# Editing a helical minibinder against bovine lymphocyte antigen 6 complex locus protein G6c

A site made of strands and loops poses a mixed chemical problem. A binder has to cover oily side chains without crowding them, and any polar group it shields from water needs a new hydrogen-bonding partner. Here the site belonged to lymphocyte antigen 6 complex locus protein G6c from Bos taurus, and the binder was a helical protein of 82 residues.

Target sequence: DIRCHSCYKLPVLGCVDRKSCRLEPGQQCLTTHAYIGKMWVFSRLDCGTPGEPCKPAVNQTNQKGGLTYNTTCCSQDNCNS

Starting binder: NQDEEDEKLLPPALRKKLGRKLDELVKAFKSGDDKKIYSAHMNLTNALAKALKDPKYKKAAKAIQRRILRIIEAFERAAKNN

The two are predicted to dock like this:
Amino acid sequence: DIRCHSCYKLPVLGCVDRKSCRLEPGQQCLTTHAYIGKMWVFSRLDCGTPGEPCKPAVNQTNQKGGLTYNTTCCSQDNCNS
Amino acid sequence: NQDEEDEKLLPPALRKKLGRKLDELVKAFKSGDDKKIYSAHMNLTNALAKALKDPKYKKAAKAIQRRILRIIEAFERAAKNN
């Protein structure tokens, strides 16, 4: 079984409520970094799921709110740290 | 709830200080001003990190970290729906 870390990372504080999740076959572990401009605000670590597979992205934005996201994916045990 | 009880482990003055910083974070997100959001976020996490130097406040610090996350998640969802 491949497991991924599941938590939100905050600056200075690290992972909040670190958990482990079992990766579904065909999915990847994800890391998403969130920024306001160049300033890191938080990261999400999690497992990809069939409805929301990990999709690599750079400078992905949502609408108003100013956050941009970079997402990376990996397929090794606990690779998203 | 347990998080509310855990936060009471903080000295009252520190609990009030962190509470004000949490309020400022909420106000900053509502304003949409990136500089205010970043400043409020960093002020809060720096103050919380100082509190964490005393290990007896670990549970309270985790409770406040979860409040920070709920604020971020609410903002993220609101921005996505706009």

All structures and binding effects were computed rather than measured, so experiments might tell a different story. Each candidate was made from the template, meaning the best design up to that point, and compared with it. Edited residues always belonged to the binder.

## Leu69 to Gly, Glu76 to Met

The first candidate had glycine in place of Leu69 and methionine in place of Glu76, and it ranked lower than the starting design, which remained the template. Neither design could be placed reliably on the target, so contacts offered no explanation. Both edits lay in helix 4, which glycine may have loosened, as it tends to do in helices.

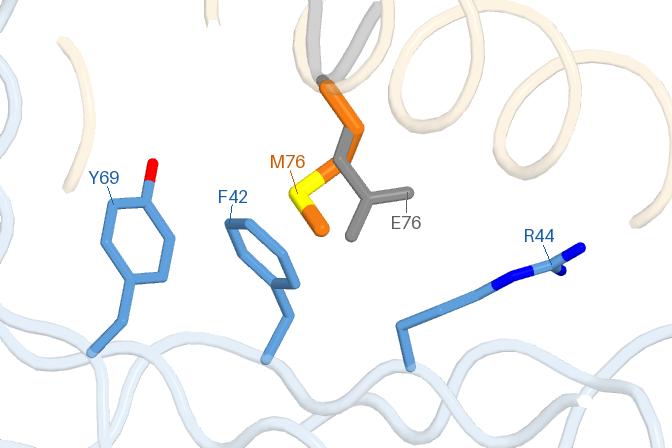
Methionine in place of Glu76 near target Phe42, Arg44 and Tyr69, with the old binder overlaid on the new pose, the old side chain gray, the new one orange and target residues blue. Each close-up shows one of several predicted models, with close polar atoms joined by dashes; the text counts only contacts that most of the models share.

## His41 to Asp, Glu76 to Asp

Aspartate in place of both His41 and Glu76 was computed to be unfavorable, and the pair was dropped. It added a negative charge to helix 3 and shortened an acidic side chain on helix 4. With the binding geometry still uncertain, the loss could not be traced to either change.

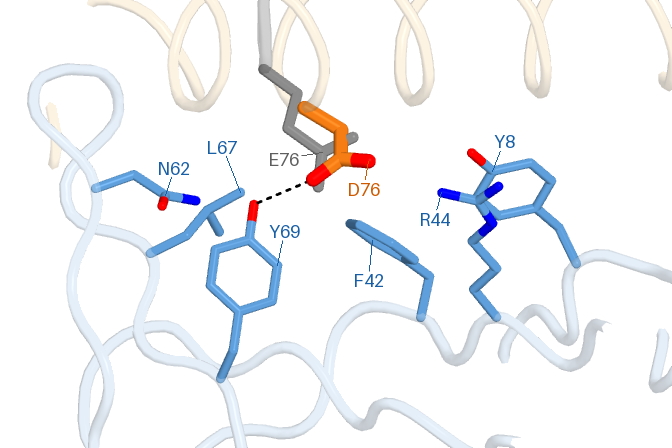
Aspartate in place of Glu76, with target residues including Phe42, Leu67 and Tyr69.

## His41 to Val, Met42 to Phe

Valine in place of His41, together with phenylalanine in place of Met42, was predicted to be neutral. Making this stretch of helix 3 more hydrophobic produced no well-defined complex, and the template stood.

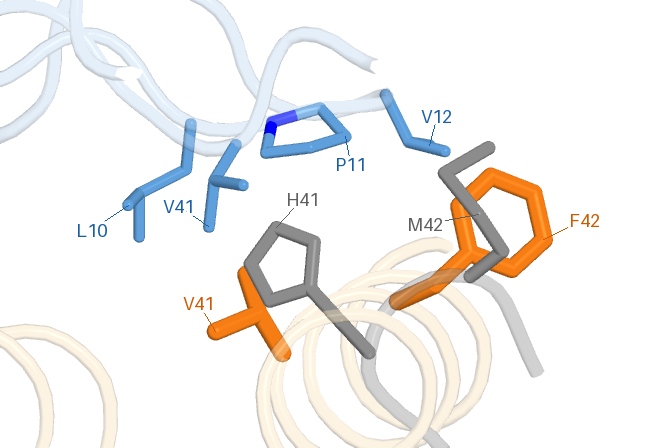
Valine in place of His41 and phenylalanine in place of Met42, with target Leu10, Pro11, Val12 and Val41.

## Ile71 to Leu

With leucine in place of Ile71, the candidate ranked about level with the template and was not kept. This helix 4 edit moved a branch point without changing size or polarity, and the binder's placement stayed unresolved.

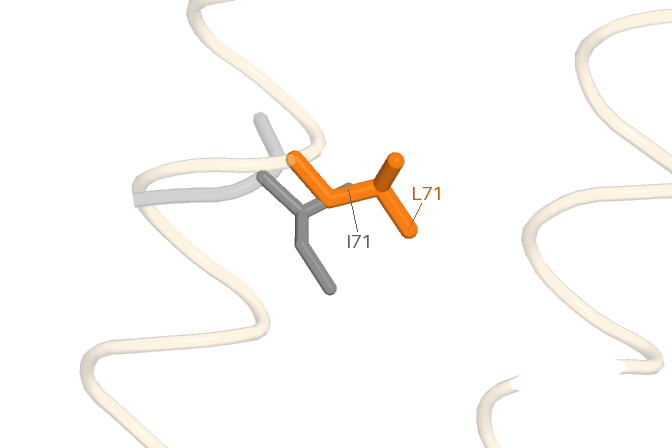
Leucine in place of Ile71, with no target residue near enough to be drawn.

## Asp34 to Tyr, Ile37 to Leu

Tyrosine in place of Asp34 and leucine in place of Ile37 left the ranking essentially unchanged. Early in helix 3, a charge gave way to an aromatic ring and one aliphatic residue to another, but no dependable contacts emerged. Neither edit was carried forward.

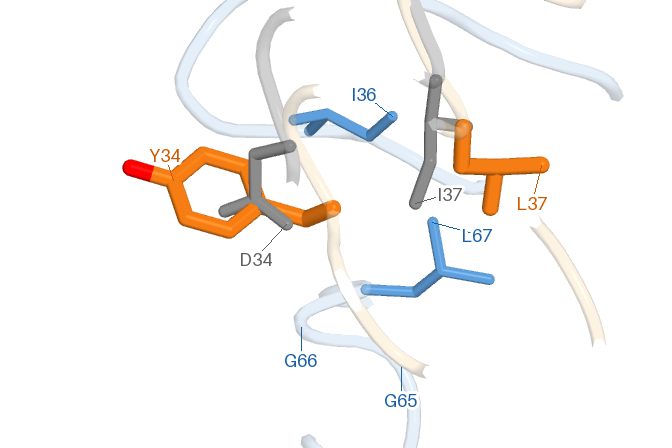
Tyrosine in place of Asp34 and leucine in place of Ile37, with target Ile36, Gly65, Gly66 and Leu67.

## Met42 to Phe, Gln65 to Leu, Phe75 to Asn

A candidate combining phenylalanine in place of Met42, leucine in place of Gln65 and asparagine in place of Phe75 was inferior by the score and was set aside. Its orientation on the target was too doubtful to interpret. Losing an aromatic side chain from helix 4 was one possible cost, though the edits could not be separated.

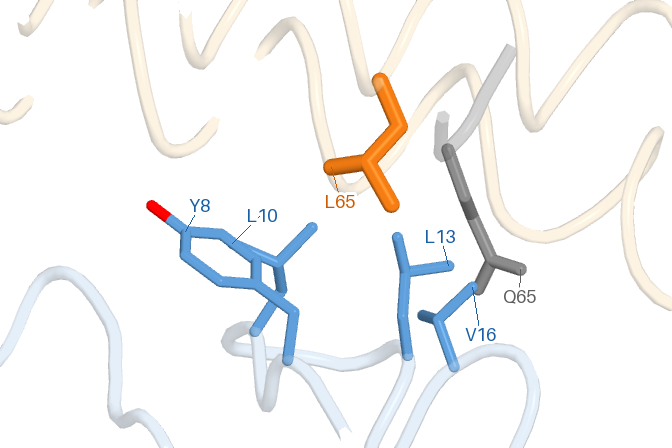
Leucine in place of Gln65, with target Tyr8, Leu10, Leu13 and Val16.

## Thr45 to Asn

With asparagine in place of Thr45, the binder was predicted to bind more tightly. The model now placed it with confidence, and Asn45, on helix 3, rested against target Pro11, Val12 and Leu13. Threonine branches right beside the backbone, so moving the branch outward may have suited both the helix and this patch. The candidate became the template.

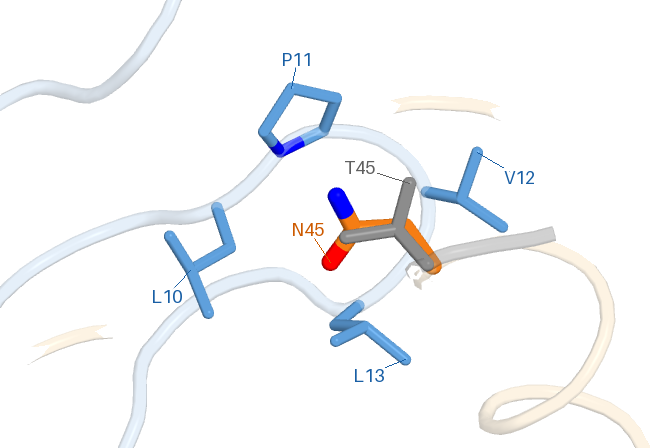
Asparagine in place of Thr45, with target Leu10, Pro11, Val12 and Leu13.

## Asn45 to Trp, Glu76 to Trp

Tryptophan in place of both Asn45 and Glu76 was predicted to be strongly deleterious. In the template, Asn45 had fitted against target Pro11 through Leu13, while Glu76 had touched target Leu67 and hydrogen-bonded to Tyr69. The candidate no longer had a credible binding geometry and was discarded. The large indole rings were probably too bulky for one or both sites.

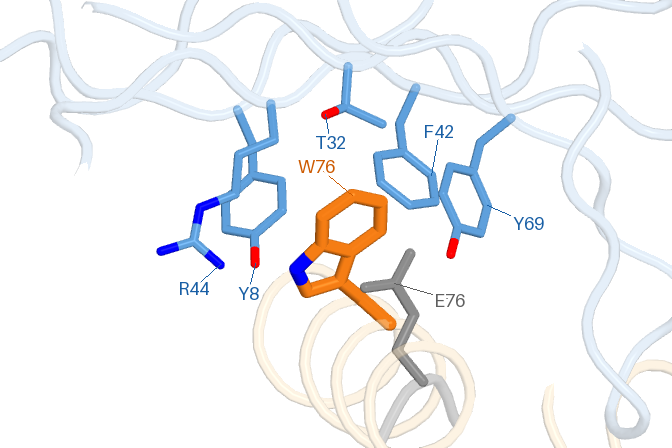
Tryptophan in place of Glu76 near target Tyr8, Phe42, Arg44 and Tyr69, with the old binder overlaid on the new pose.

## Glu76 to Leu, Ala79 to Ser

Leucine in place of Glu76 and serine in place of Ala79 were together computed to be neutral. Leu76 could not keep the hydrogen bond to target Tyr69, and lay against that ring and Phe42 instead of Leu67. Ala79 had only grazed target Gln63, whereas Ser79 hydrogen-bonded to target Asn62. Binder Met42 and Phe75 also reached target Val12 and Lys64, respectively. Gains and losses may have canceled, and the template was unchanged.

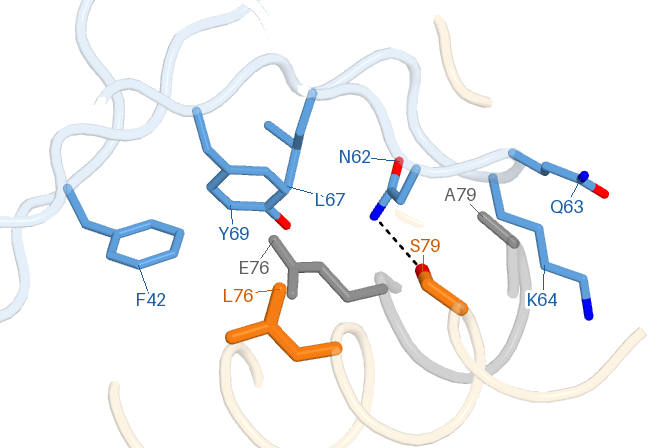
Leucine in place of Glu76 and serine in place of Ala79, with target residues including Phe42, Asn62, Leu67 and Tyr69.

## Lys35 to Ile, Asn45 to Leu

The candidate with isoleucine in place of Lys35 and leucine in place of Asn45 ranked higher. Leu45 met target Leu10, Pro11 and Leu13, a natural match for an aliphatic side chain, although binder His41 lost touch with Pro11. Also on helix 3, Lys35 had brushed target Met39, while Ile35 made no lasting contact. That pointed to position 45 as the likelier contributor without proving it. Both edits entered the template.

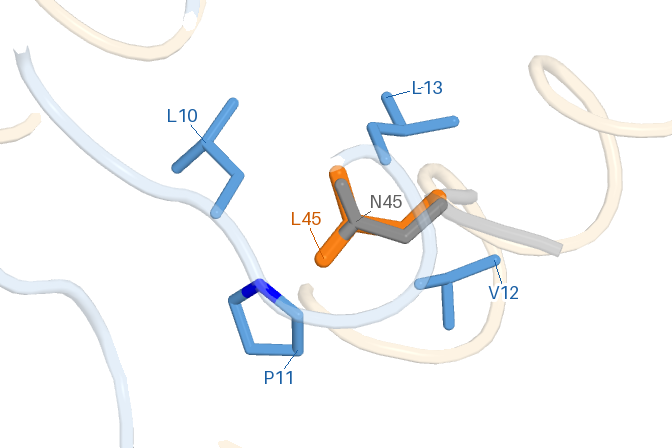
Leucine in place of Asn45, with target Leu10, Pro11, Val12 and Leu13.

## Leu48 to Ile

Isoleucine in place of Leu48 made no appreciable difference to predicted binding. Either isomer on helix 3 leaned on target Leu13, suggesting that this contact tolerated a change of shape. A backbone hydrogen bond appeared between binder Asn82 and target Gln63 without evident benefit, and Leu48 stayed.

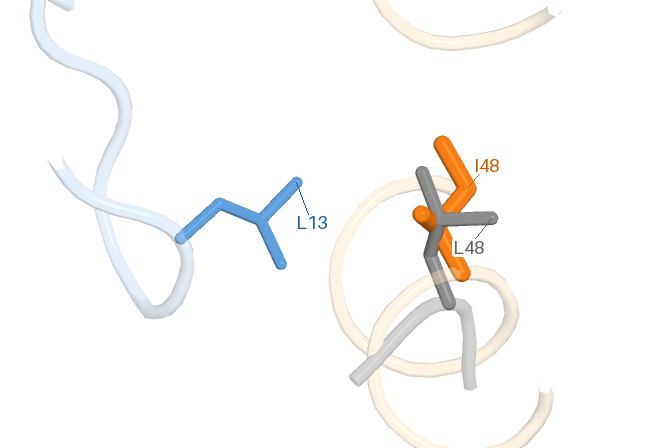
Isoleucine in place of Leu48, beside target Leu13.

## Asp34 to Ile, Leu69 to Phe, Asn81 to Asp

Given isoleucine in place of Asp34, phenylalanine in place of Leu69 and aspartate in place of Asn81, the binder was predicted to bind far more weakly. Asp34 had contacted target Ile36, Leu69 had nestled among target Tyr8, Leu10 and Val16, and Asn81 had lacked a steady partner. After the edits, the model could not settle on a complex. A rigid ring may have crowded the space around position 69, but the other changes could also have mattered. None was retained.

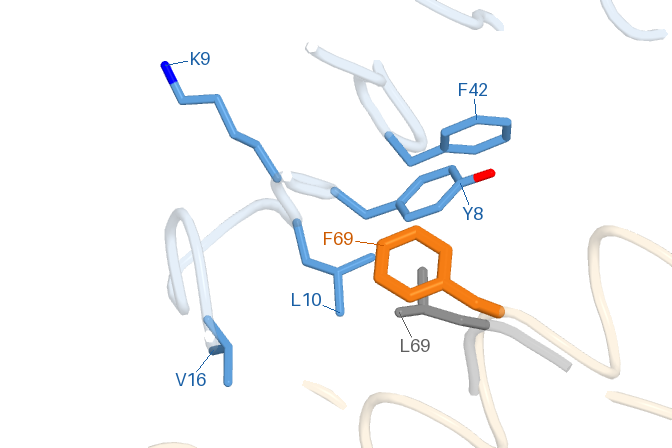
Phenylalanine in place of Leu69, with target Tyr8, Lys9, Leu10, Val16 and Phe42.

## Asn46 to Tyr

Tyrosine in place of Asn46 was about equal to the template by the score. The ring extended from helix 3 onto target Val12, which asparagine had scarcely reached, and binder Lys80 gained a backbone hydrogen bond to target Gln63. The added contacts brought no clear predicted advantage, so Asn46 remained.

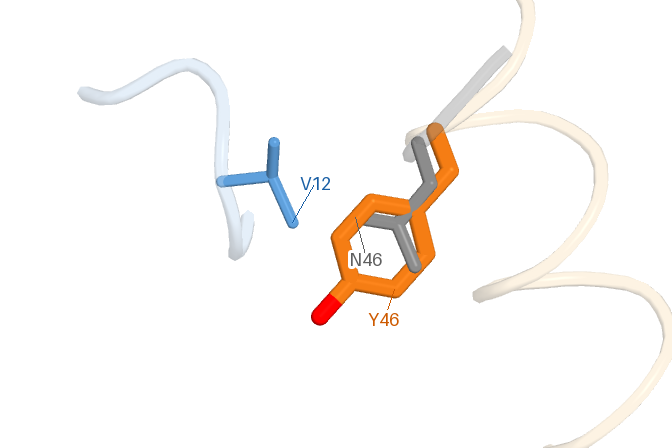
Tyrosine in place of Asn46, beside target Val12.

## His41 to Thr, Arg66 to His

Threonine in place of His41 and histidine in place of Arg66 were computed to be highly unfavorable as a pair. His41 had lain against target Val41 and hydrogen-bonded to its backbone, whereas the shorter threonine held no stable contact. On helix 4, the salt bridge from Arg66 to target Asp17 became a hydrogen bond from the mostly uncharged histidine.

Binder Leu69 also lost target Val16, while binder Glu73 gained a hydrogen bond to target Tyr8. Weakened polar anchoring at either edited position could have explained the drop, and the template was kept.

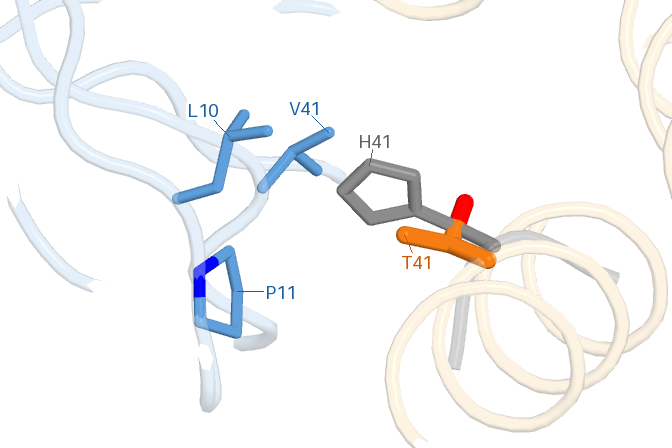
Threonine in place of His41, with target Leu10, Pro11 and Val41.

## Leu45 to Met

Methionine in place of Leu45 was predicted to be neutral. Its flexible chain kept target Leu10, Pro11 and Leu13 and added Val12. Binder Ile35, His41 and Gln65 picked up target Met39, Pro11 and Leu10, respectively. The cost of ordering a flexible side chain may have offset the broader packing, and the edit was not adopted.

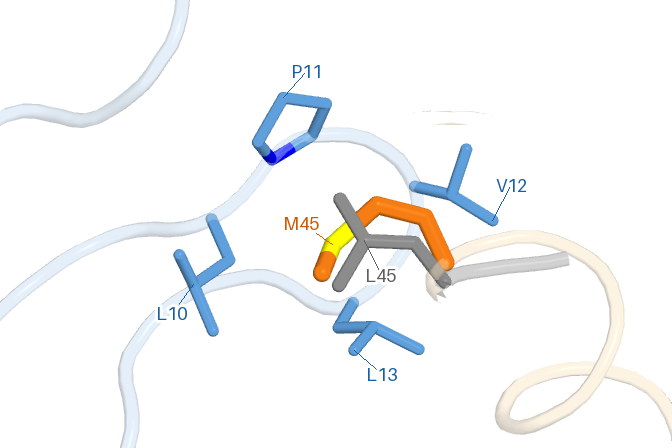
Methionine in place of Leu45, with target Leu10, Pro11, Val12 and Leu13.

## Leu45 to Asn, Gln65 to Val, Glu76 to Asp

The candidate carrying asparagine in place of Leu45, valine in place of Gln65 and aspartate in place of Glu76 was far superior by the score and became the template. Asn45 gave up leucine's contact with target Leu10 but hydrogen-bonded to the backbone of Pro11 while touching Val12 and Leu13. Gln65 had held a polar side chain against target Leu13 and Val16, whereas Val65 presented a nonpolar one to Leu10 and Val16. The shorter Asp76 lost target Phe42, kept the Leu67 contact and Tyr69 hydrogen bond, and added a hydrogen bond to the Leu67 backbone.

Elsewhere, binder Phe29, Asp34 and His41 gained target Ile36, Met39 and Pro11, respectively. Binder Arg66 lost its salt bridge to target Asp17, and binder Leu69 parted from target Val16.

No single edit could take the credit. Asn45 had earlier been replaced in a higher-ranking candidate, and Asp76 had appeared in a lower-ranking one, so their value plausibly depended on the surrounding sequence.

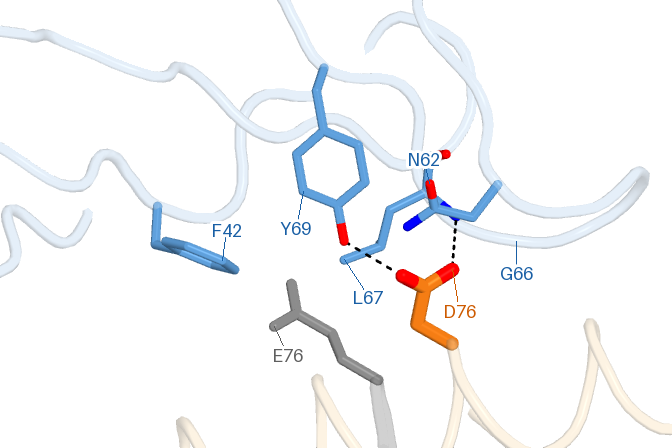
Aspartate in place of Glu76, with target Phe42, Asn62, Gly66, Leu67 and Tyr69.

## The final design

This last candidate was the best overall, ranking far higher than the start with a confidently predicted interface. It carried isoleucine in place of Lys35, asparagine in place of Thr45, valine in place of Gln65 and aspartate in place of Glu76.

Final binder: NQDEEDEKLLPPALRKKLGRKLDELVKAFKSGDDIKIYSAHMNLNNALAKALKDPKYKKAAKAIVRRILRIIEAFDRAAKNN

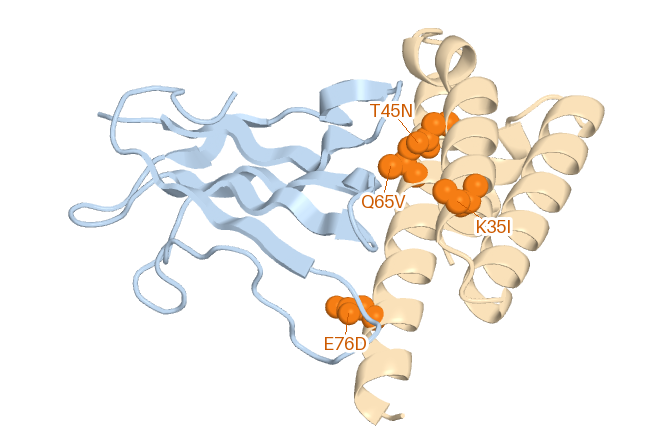
The whole final complex, with the target pale blue, the binder pale orange and the side chains that differ from the start as orange spheres.

## What the predictions favored at this site

The predictions favored a largely nonpolar face on helices 3 and 4. Binder Leu48, Leu52 and Val65 together covered target Leu10, Leu13 and Val16, while binder Leu69, Ile72 and Phe75 spanned target Tyr8, Phe42 and Leu67. Binder Asp34, Ile37 and Tyr38, with Phe29 from helix 2, met the patch formed by target Ile36 and Met39.

Within that face, the preferred design used polar side chains to engage the target's backbone: His41 to target Val41, Asn45 to target Pro11, and Asp76 to target Leu67, with a further bond to Tyr69. Binder Lys62 supplied a positive charge opposite target Asp17. Position 45, the only one where a lone edit raised the ranking, accepted medium-sized asparagine, leucine or methionine.

The changes to avoid were less certain, because each came with other edits. The predictions disfavored candidates with tryptophan at binder positions 45 and 76, glycine or phenylalanine at 69, aspartate or threonine at 41, or asparagine at 75. Extra contacts alone often left the ranking unchanged. What ranked highest was moderately sized hydrophobic residues on the target's oily patches, combined with compact polar ones able to reach its backbone.